# Fitting a nanobody to a DUF5615 protein

The surface this nanobody covers has two parts. One is a stretch of helix presenting glutamine, tyrosine and threonine. The other is a pair of strands joined by a short loop, with lysine, arginine and exposed backbone. Both belong to a DUF5615 domain-containing protein from Phnomibacter, of which this sequence may be one domain.

Target: MTNSIAIVTDECVDYAITTTLRNAGFEVYAISEQNPAIKDKDVLAIAFAQQALLITEDKDFGELVIRLQLPNNGILLVKMMEAHSQIKAALVLQILQQYNTTLLKAFSVLDANKFRTRSTT

Starting nanobody: QVQLVESGGGLVQAGGSLRLSCAASRRLSFSSAMAWFRQAPGKEREFVAKIDWLRDSTTYGDSVKGRFTISRDKGKNTVYLQMDSLKPEDTAVYYCAASEDIPLGSGAELFDYWGQGTQVTVSS

The two are predicted to dock like this:
Amino acid sequence: MTNSIAIVTDECVDYAITTTLRNAGFEVYAISEQNPAIKDKDVLAIAFAQQALLITEDKDFGELVIRLQLPNNGILLVKMMEAHSQIKAALVLQILQQYNTTLLKAFSVLDANKFRTRSTT
Amino acid sequence: QVQLVESGGGLVQAGGSLRLSCAASRRLSFSSAMAWFRQAPGKEREFVAKIDWLRDSTTYGDSVKGRFTISRDKGKNTVYLQMDSLKPEDTAVYYCAASEDIPLGSGAELFDYWGQGTQVTVSS
Repeated sequence: MTNSIAIVTDECVDYAITTTLRNAGFEVYAISEQNPAIKDKDVLAIAFAQQALLITEDKDFGELVIRLQLPNNGILLVKMMEAHSQIKAALVLQILQQYNTTLLKAFSVLDANKFRTRSTT
Repeated sequence: QVQLVESGGGLVQAGGSLRLSCAASRRLSFSSAMAWFRQAPGKEREFVAKIDWLRDSTTYGDSVKGRFTISRDKGKNTVYLQMDSLKPEDTAVYYCAASEDIPLGSGAELFDYWGQGTQVTVSS
């Protein structure tokens, strides 16, 4: 039984994030496993259809959801390219556990030191 | 820019209580945080407590946990620090701090705005 939100991880997301969330009991659909090499708007459509939070390291999703207002169930942008995979994954897990459903229908940004969020609608 | 004004400091006997307030000059965003730090003479500034605007999630320094309570007034841009069971080692200048984004840690460098501080003196 999952006890939290459904998650889609974008293809370019550090795989340590996917494995860490699964080990913590989250239901994670990984684009890298199922739908490699698809376009960002198709990734977004998959996450929306699954009522899932999209986790990505690609800032271009901001254009799709903030400016273009494409349908979505929330984005978590991880801006920690230089961080060790285990540190990155631990912070992502912490944010999901602490904010859970608050992340839905929001565009959120997580870096090594700070977290911010705004409504996508 | 945000200006922060602390109040409520003073002299109190050990075992006593004091309530600090910090007013912000404008409304902060729902993904902001406010915090209290303190600095005793000759020591580095020490994290005391933090509250985020998003979920009212609170974090406390180990030396004050269970004795101090941070809270806020949803209708005002004000954060409070209720200080109970005060000890002489709690004597310090207490600073209010704020950040436009929610800090993931307790480091002073993570906060953008600072008040001028209010003195708290706990007599033995």

Residues are numbered sequentially along each chain, without an antibody numbering scheme. All structures here, and all verdicts on binding, come from computation rather than experiment. Each step alters the best design so far and is compared with it, and only improvements carry forward. Substitutions are always in the nanobody, whose binding loops are CDR1, CDR2 and CDR3.

## 1. Ser31Asp and Gly105Asn

Problem: What do Ser31Asp in CDR1 and Gly105Asn in CDR3 do to the starting design?

Solution: Predicted affinity falls. Ser31 originally hydrogen-bonds to the backbone of target Thr117, while Gly105 only grazes target Asn113. The variant cannot be placed confidently on the target, so its contacts are unknown and neither substitution can be singled out.

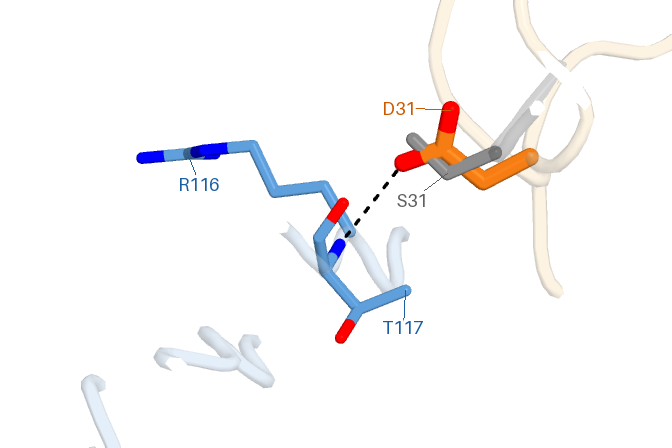
Ser31Asp near target Arg116 and Thr117, with the old side chain gray, the new one orange and target residues blue. Each close-up shows one of several predicted models, with close polar atoms joined by dashes; some don't hold up in repeat predictions, and the text doesn't count them.

## 2. Asp52Glu and Arg55His

Problem: How does CDR2 respond to Asp52Glu and Arg55His?

Solution: The variant is predicted to bind more tightly and becomes the best design so far. Asp52 hydrogen-bonds to target Tyr99; Glu52, one carbon longer, reaches both Tyr99 and Gln98. His55 gives up arginine's bonds to the backbone of those residues but still rests against Tyr99 and hydrogen-bonds to target Thr102.

Nanobody Ser57 loses its bond to Gln98, and Leu54 its contact with target Thr117. Glutamate's reach may outweigh these losses, though histidine could also contribute.

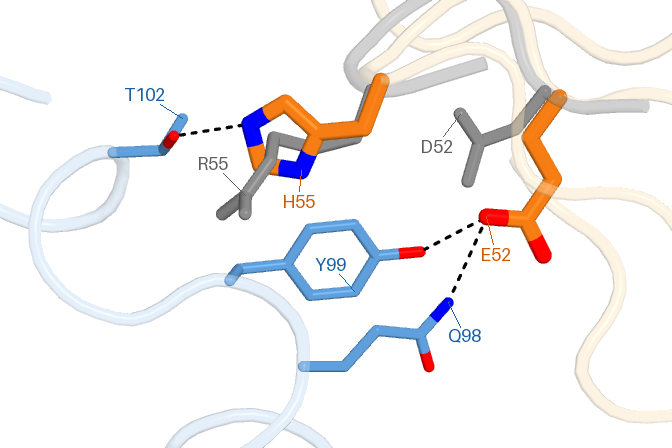
Arg55His and Asp52Glu beside target Gln98, Tyr99 and Thr102.

## 3. Leu104Thr and Asp112Leu

Problem: What follows from Leu104Thr and Asp112Leu, both in CDR3?

Solution: A large predicted loss, with no reliable bound structure. Leu104 normally nestles against target Leu110, Asn113 and Lys114 and forms a backbone hydrogen bond with Asn113. Asp112 makes a salt bridge with Lys114. Threonine offers less nonpolar surface and leucine has no charge, so either change could loosen the hold on this loop.

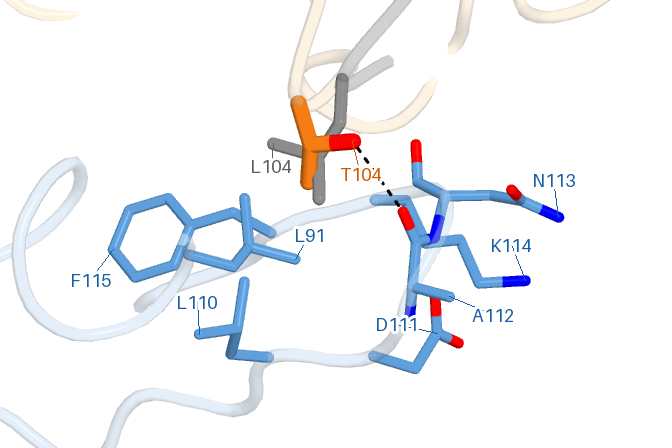
Leu104Thr with target Leu91 and the stretch from Leu110 to Phe115.

## 4. Glu52Phe and Ile102Thr

Problem: How does the design fare with Glu52Phe in CDR2 and Ile102Thr in CDR3?

Solution: It is far less likely to bind, by the model, and its position is uncertain. Phenylalanine cannot make Glu52's hydrogen bonds to target Gln98 and Tyr99. Ile102 lies against target Tyr99 and Phe115 and pairs with the Phe115 backbone; the smaller, polar threonine probably suits those aromatic neighbors less well.

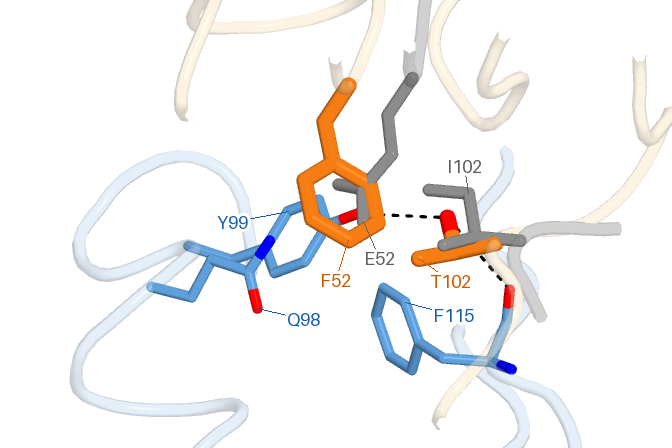
Ile102Thr and Glu52Phe near target Gln98, Tyr99 and Phe115.

## 5. Leu54Ile and Pro103Ser

Problem: What comes of combining Leu54Ile in CDR2 with Pro103Ser in CDR3?

Solution: Predicted affinity drops steeply, and no dependable complex emerges. Leu54 sits against target Tyr99 and Thr102, whereas Pro103 only brushes target Asn113 and Lys114. Proline restricts the backbone, however, so replacing it might unsettle the neighboring nanobody residues Ile102 and Leu104.

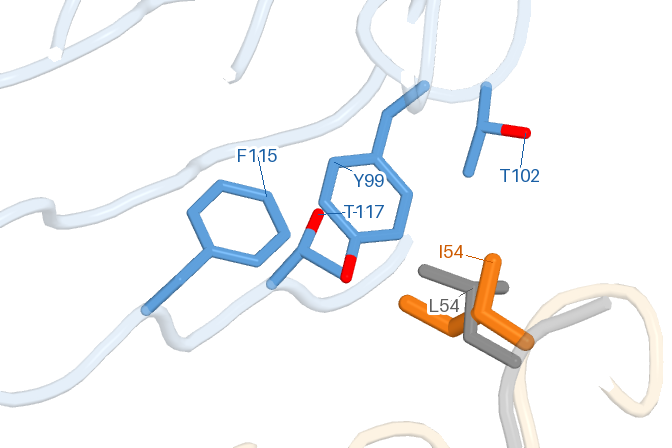
Leu54Ile among target Tyr99, Thr102, Phe115 and Thr117.

## 6. Ile102Tyr and Leu110Trp

Problem: What happens when Ile102Tyr and Leu110Trp put two aromatic side chains into CDR3?

Solution: The result is expected to be a much weaker binder. Ile102 ordinarily fits against target Tyr99 and Phe115, while nanobody Leu110 touches target Asn113 and bonds to Lys114 through its backbone. The larger rings may crowd these sites, but the variant's placement is too uncertain to tell.

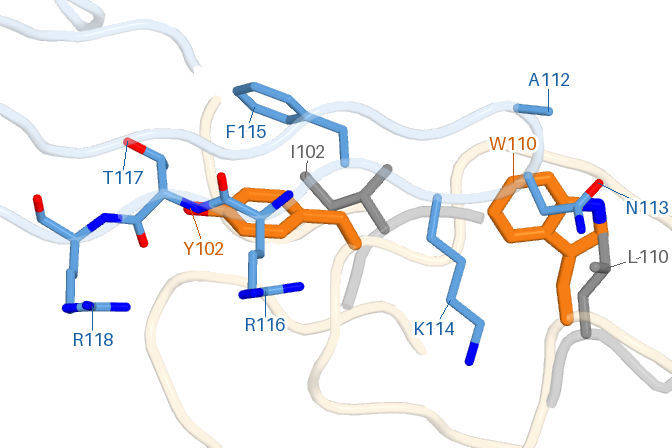
Ile102Tyr and Leu110Trp laid onto the earlier design's pose, with target Ala112 through Arg118.

## 7. Ser31Asp and Asp101Gly

Problem: What is the effect of adding an acid to CDR1 with Ser31Asp while removing one from CDR3 with Asp101Gly?

Solution: Predicted affinity rises, and both substitutions are kept. The salt bridge to target Arg116 changes hands. Asp101 supplies it beforehand and also leans on target Lys114, while Gly101 hardly meets the target. Asp31 takes over the bridge and retains serine's bond to the backbone of target Thr117.

The backbone bond to Lys114 passes from nanobody Leu110 to Glu100, and Ile102 loses its packing against target Phe115. Asp31 also appeared in step 1, so its value may depend on the surrounding residues.

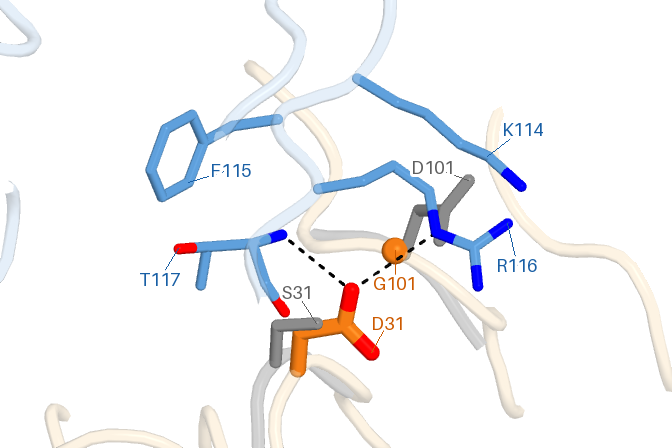
Ser31Asp and Asp101Gly beside target Lys114, Phe115, Arg116 and Thr117.

## 8. Gly101Arg and Leu110Ile

Problem: How do Gly101Arg and Leu110Ile in CDR3 affect the design?

Solution: It is predicted to bind far more weakly, and the model finds no convincing placement. Gly101 skims target Lys114, Phe115 and Arg116, so arginine would bring bulk and positive charge close to two positive side chains. Isoleucine might also disturb the contact between nanobody Leu110 and target Asn113.

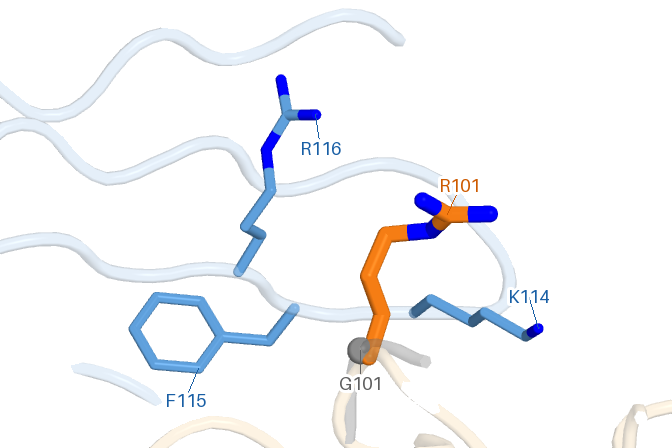
Gly101Arg near target Lys114, Phe115 and Arg116.

## 9. Leu54Ile and Glu100Met

Problem: Where does pairing Leu54Ile in CDR2 with Glu100Met in CDR3 lead?

Solution: To a predicted gain, making this the best design so far. Ile54 keeps leucine's contact with target Tyr99 but not with Thr102. Met100 preserves the backbone bond to target Lys114, which needs no charged side chain. Nanobody Ile102 shifts its packing from Tyr99 back to target Phe115, and Phe30 loses a contact with target Arg118.

These contacts do not clearly explain the gain. Ile54 is tolerated here, though, which casts suspicion on Pro103Ser in step 5.

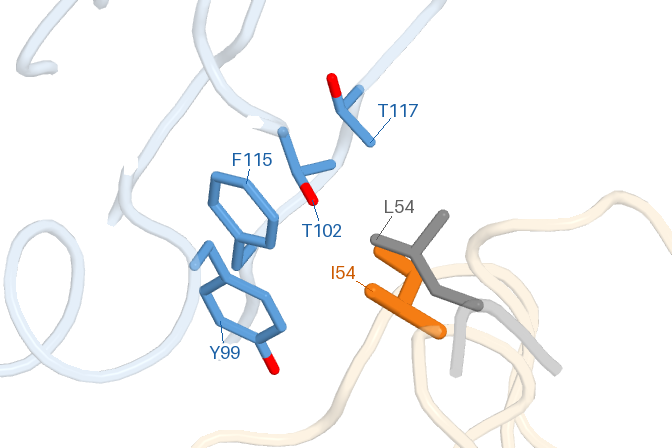
Leu54Ile with target Tyr99, Thr102, Phe115 and Thr117.

## 10. Gly101Trp and Pro103Ser

Problem: What do the nearby CDR3 substitutions Gly101Trp and Pro103Ser do together?

Solution: They make binding much less likely, by the model, leaving no trustworthy pose. Both original residues only graze the target, Gly101 along Lys114 to Arg116 and Pro103 at Asn113 and Lys114. Tryptophan may lack room, or serine may let the loop lose its shape.

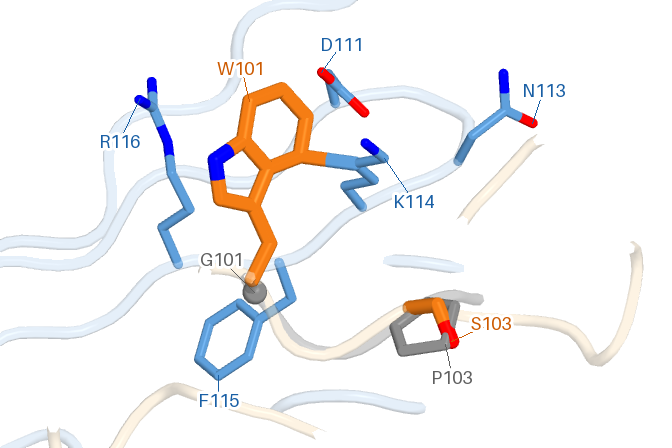
Gly101Trp and Pro103Ser near target Asp111 and Asn113 through Arg116.

## 11. Ile54Leu and Pro103Leu

Problem: How does the reversion Ile54Leu in CDR2 fare alongside Pro103Leu in CDR3?

Solution: Predicted affinity falls sharply, and the complex is poorly defined. Ile54 rests on target Tyr99, as leucine did in earlier designs, so the reversion seems the less likely cause. Pro103 has little contact to lose, which again suggests a role in shaping CDR3.

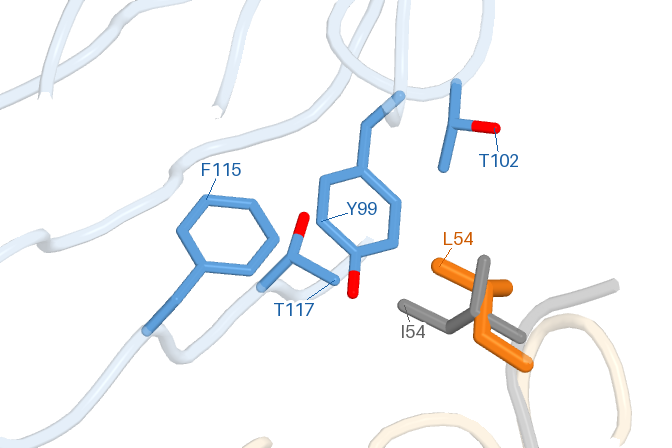
Ile54Leu near target Tyr99, Thr102, Phe115 and Thr117.

## 12. Phe30Leu and Asp31Glu

Problem: What do Phe30Leu and Asp31Glu change in CDR1?

Solution: The variant is expected to be a far weaker binder. Phe30 lies against target Thr117, but Leu30 makes no lasting contact. Glu31 keeps aspartate's bond to the Thr117 backbone and adds packing against target Arg116. Nanobody Ile102 also slips from target Phe115 toward Tyr99. Losing the broad phenyl ring is a plausible cause, although it is not tested alone.

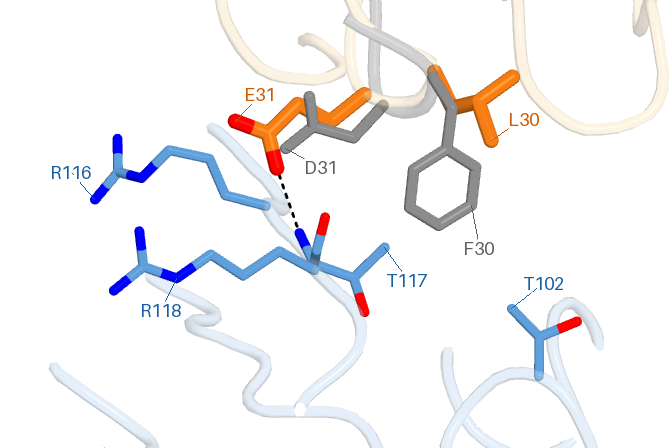
Asp31Glu and Phe30Leu with target Thr102, Arg116, Thr117 and Arg118.

## 13. Ser99Ala and Ile102Asn

Problem: What results from Ser99Ala and Ile102Asn in CDR3?

Solution: The design is predicted to bind more weakly. Without serine's hydroxyl, Ala99 loses the hydrogen bond to target Lys114. Asn102 retains the backbone pairing with target Phe115 but exchanges packing on that residue for a hydrogen bond to target Tyr99. The new bond apparently does not cover the combined losses.

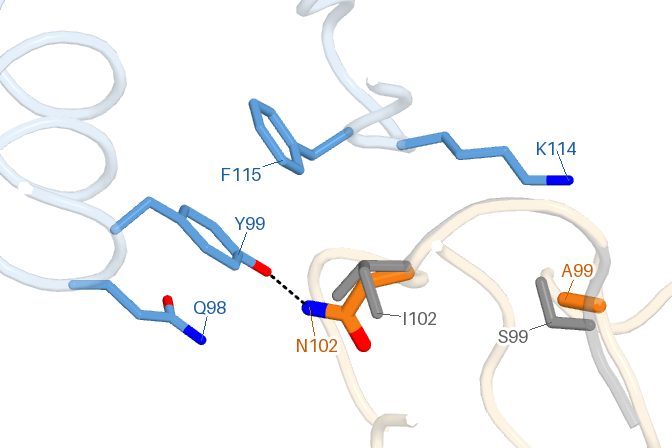
Ile102Asn and Ser99Ala beside target Gln98, Tyr99, Lys114 and Phe115.

## 14. Ser29Asn and Glu52Pro

Problem: How do Ser29Asn in CDR1 and Glu52Pro in CDR2 play out?

Solution: They bring a large predicted loss. Position 29 has no stable target contact with either side chain. Pro52 loses both of glutamate's hydrogen bonds, to target Gln98 and Tyr99, and might distort CDR2 as well, making it the likelier cause.

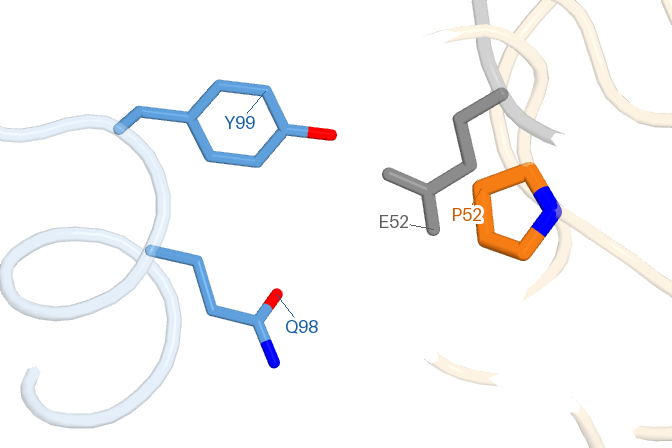
Glu52Pro near target Gln98 and Tyr99.

## 15. Ile102Gly and Leu104Trp

Problem: What happens when Ile102Gly shrinks one CDR3 residue and Leu104Trp enlarges another?

Solution: Binding becomes far less likely, by the model, with no credible bound arrangement. Glycine removes the side chain that meets target Phe115. Tryptophan may be too large for leucine's place against target Leu110, Asn113 and Lys114. Either could disrupt the backbone hydrogen bonds these positions make.

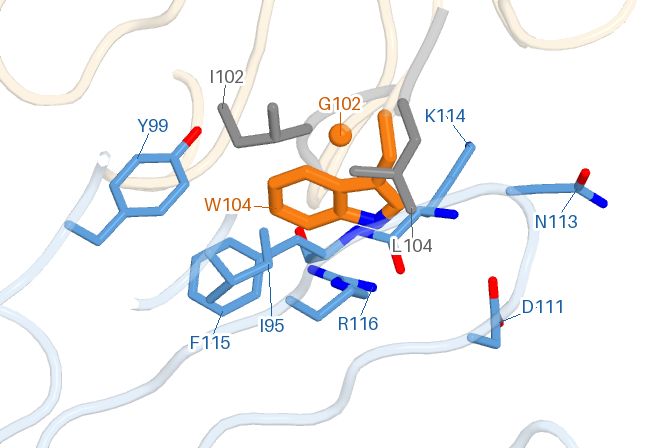
Leu104Trp and Ile102Gly laid onto the earlier design's pose, with target residues including Tyr99, Asn113, Lys114 and Phe115.

## 16. Glu52Leu and Ile102Leu

Problem: What is the outcome of Glu52Leu in CDR2 with Ile102Leu in CDR3?

Solution: Predicted affinity falls a long way. Leu102 preserves both the packing and the backbone bond with target Phe115, and nanobody Phe30 gains a backbone bond to target Tyr99. Leu52, however, only brushes target Gln98 and loses the hydrogen bonds to Gln98 and Tyr99. This points to a need for polar atoms at position 52.

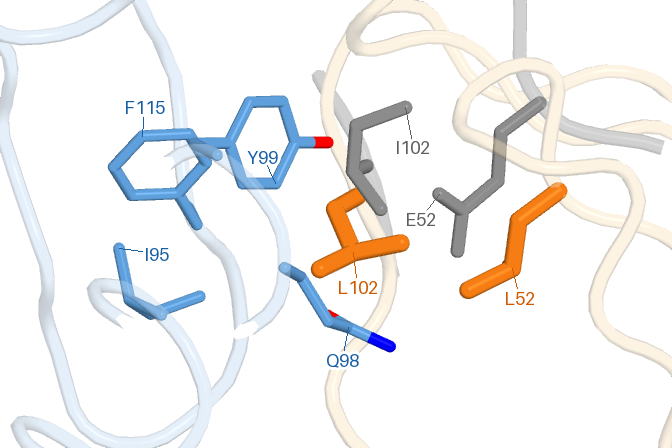
Ile102Leu and Glu52Leu with target Ile95, Gln98, Tyr99 and Phe115.

## 17. Asp31Leu and Leu104Trp

Problem: How does the design respond to Asp31Leu in CDR1 and Leu104Trp in CDR3?

Solution: It is predicted to bind much more weakly and cannot be positioned reliably. Leucine's side chain cannot hydrogen-bond to the backbone of target Thr117 as Asp31 does. Tryptophan may again crowd the site beside target Leu110, Asn113 and Lys114.

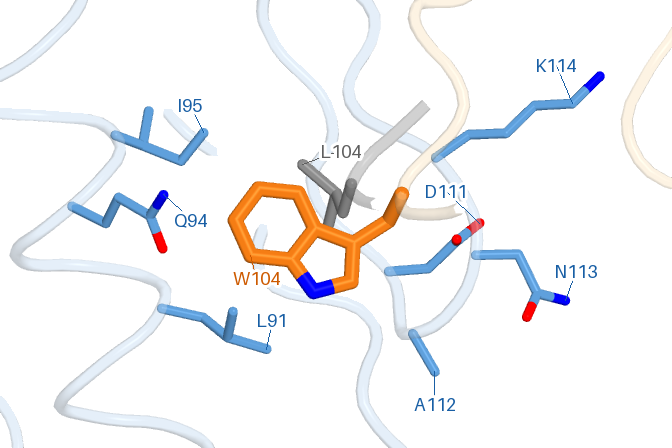
Leu104Trp near target Leu91, Gln94, Ile95 and Asp111 through Lys114.

## What this target wants

The best design overall comes from step 9 and carries Ser31Asp, Asp52Glu, Leu54Ile, Arg55His, Glu100Met and Asp101Gly. It is predicted to bind far more tightly than the start, with a confidently modelled interface.

Final nanobody: QVQLVESGGGLVQAGGSLRLSCAASRRLSFDSAMAWFRQAPGKEREFVAKIEWIHDSTTYGDSVKGRFTISRDKGKNTVYLQMDSLKPEDTAVYYCAASMGIPLGSGAELFDYWGQGTQVTVSS

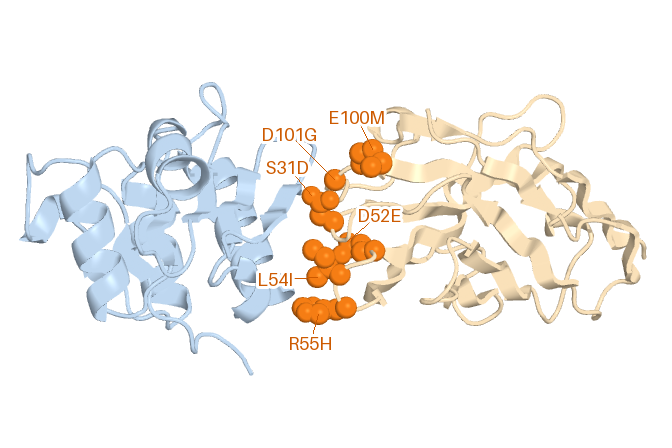
The final complex, with the target pale blue, the nanobody pale orange and side chains that differ from the start as orange spheres.

Because substitutions came in pairs, preferences at single positions remain inferences.

At the target's helix, the predictions favor Glu52 to hydrogen-bond with Gln98 and Tyr99. Beside it, an aliphatic residue at 54 and His55 cover Tyr99, with the histidine also bonding to target Thr102.

Along the target's strands and loop, they favor medium-sized aliphatic side chains at nanobody positions 102 and 104, whose backbones pair with target Phe115 and Asn113. Target Lys114 is held by the nanobody's Ser99 hydroxyl, Met100 backbone and Asp112 charge, while nanobody Leu110 rests on Asn113. Gly101 and Pro103 touch little but seem worth keeping for clearance and loop shape.

At target Thr117, the predictions favor aromatic Phe30 and a short hydrogen-bonding side chain at 31. Asp31's salt bridge to target Arg116 is absent from the final model, so the bond to the Thr117 backbone looks the more dependable feature.

The changes to avoid, by these predictions, are nonpolar residues at 52, bulky ones at 101, replacement of Pro103, and polar, very small or large aromatic residues at 102 and 104.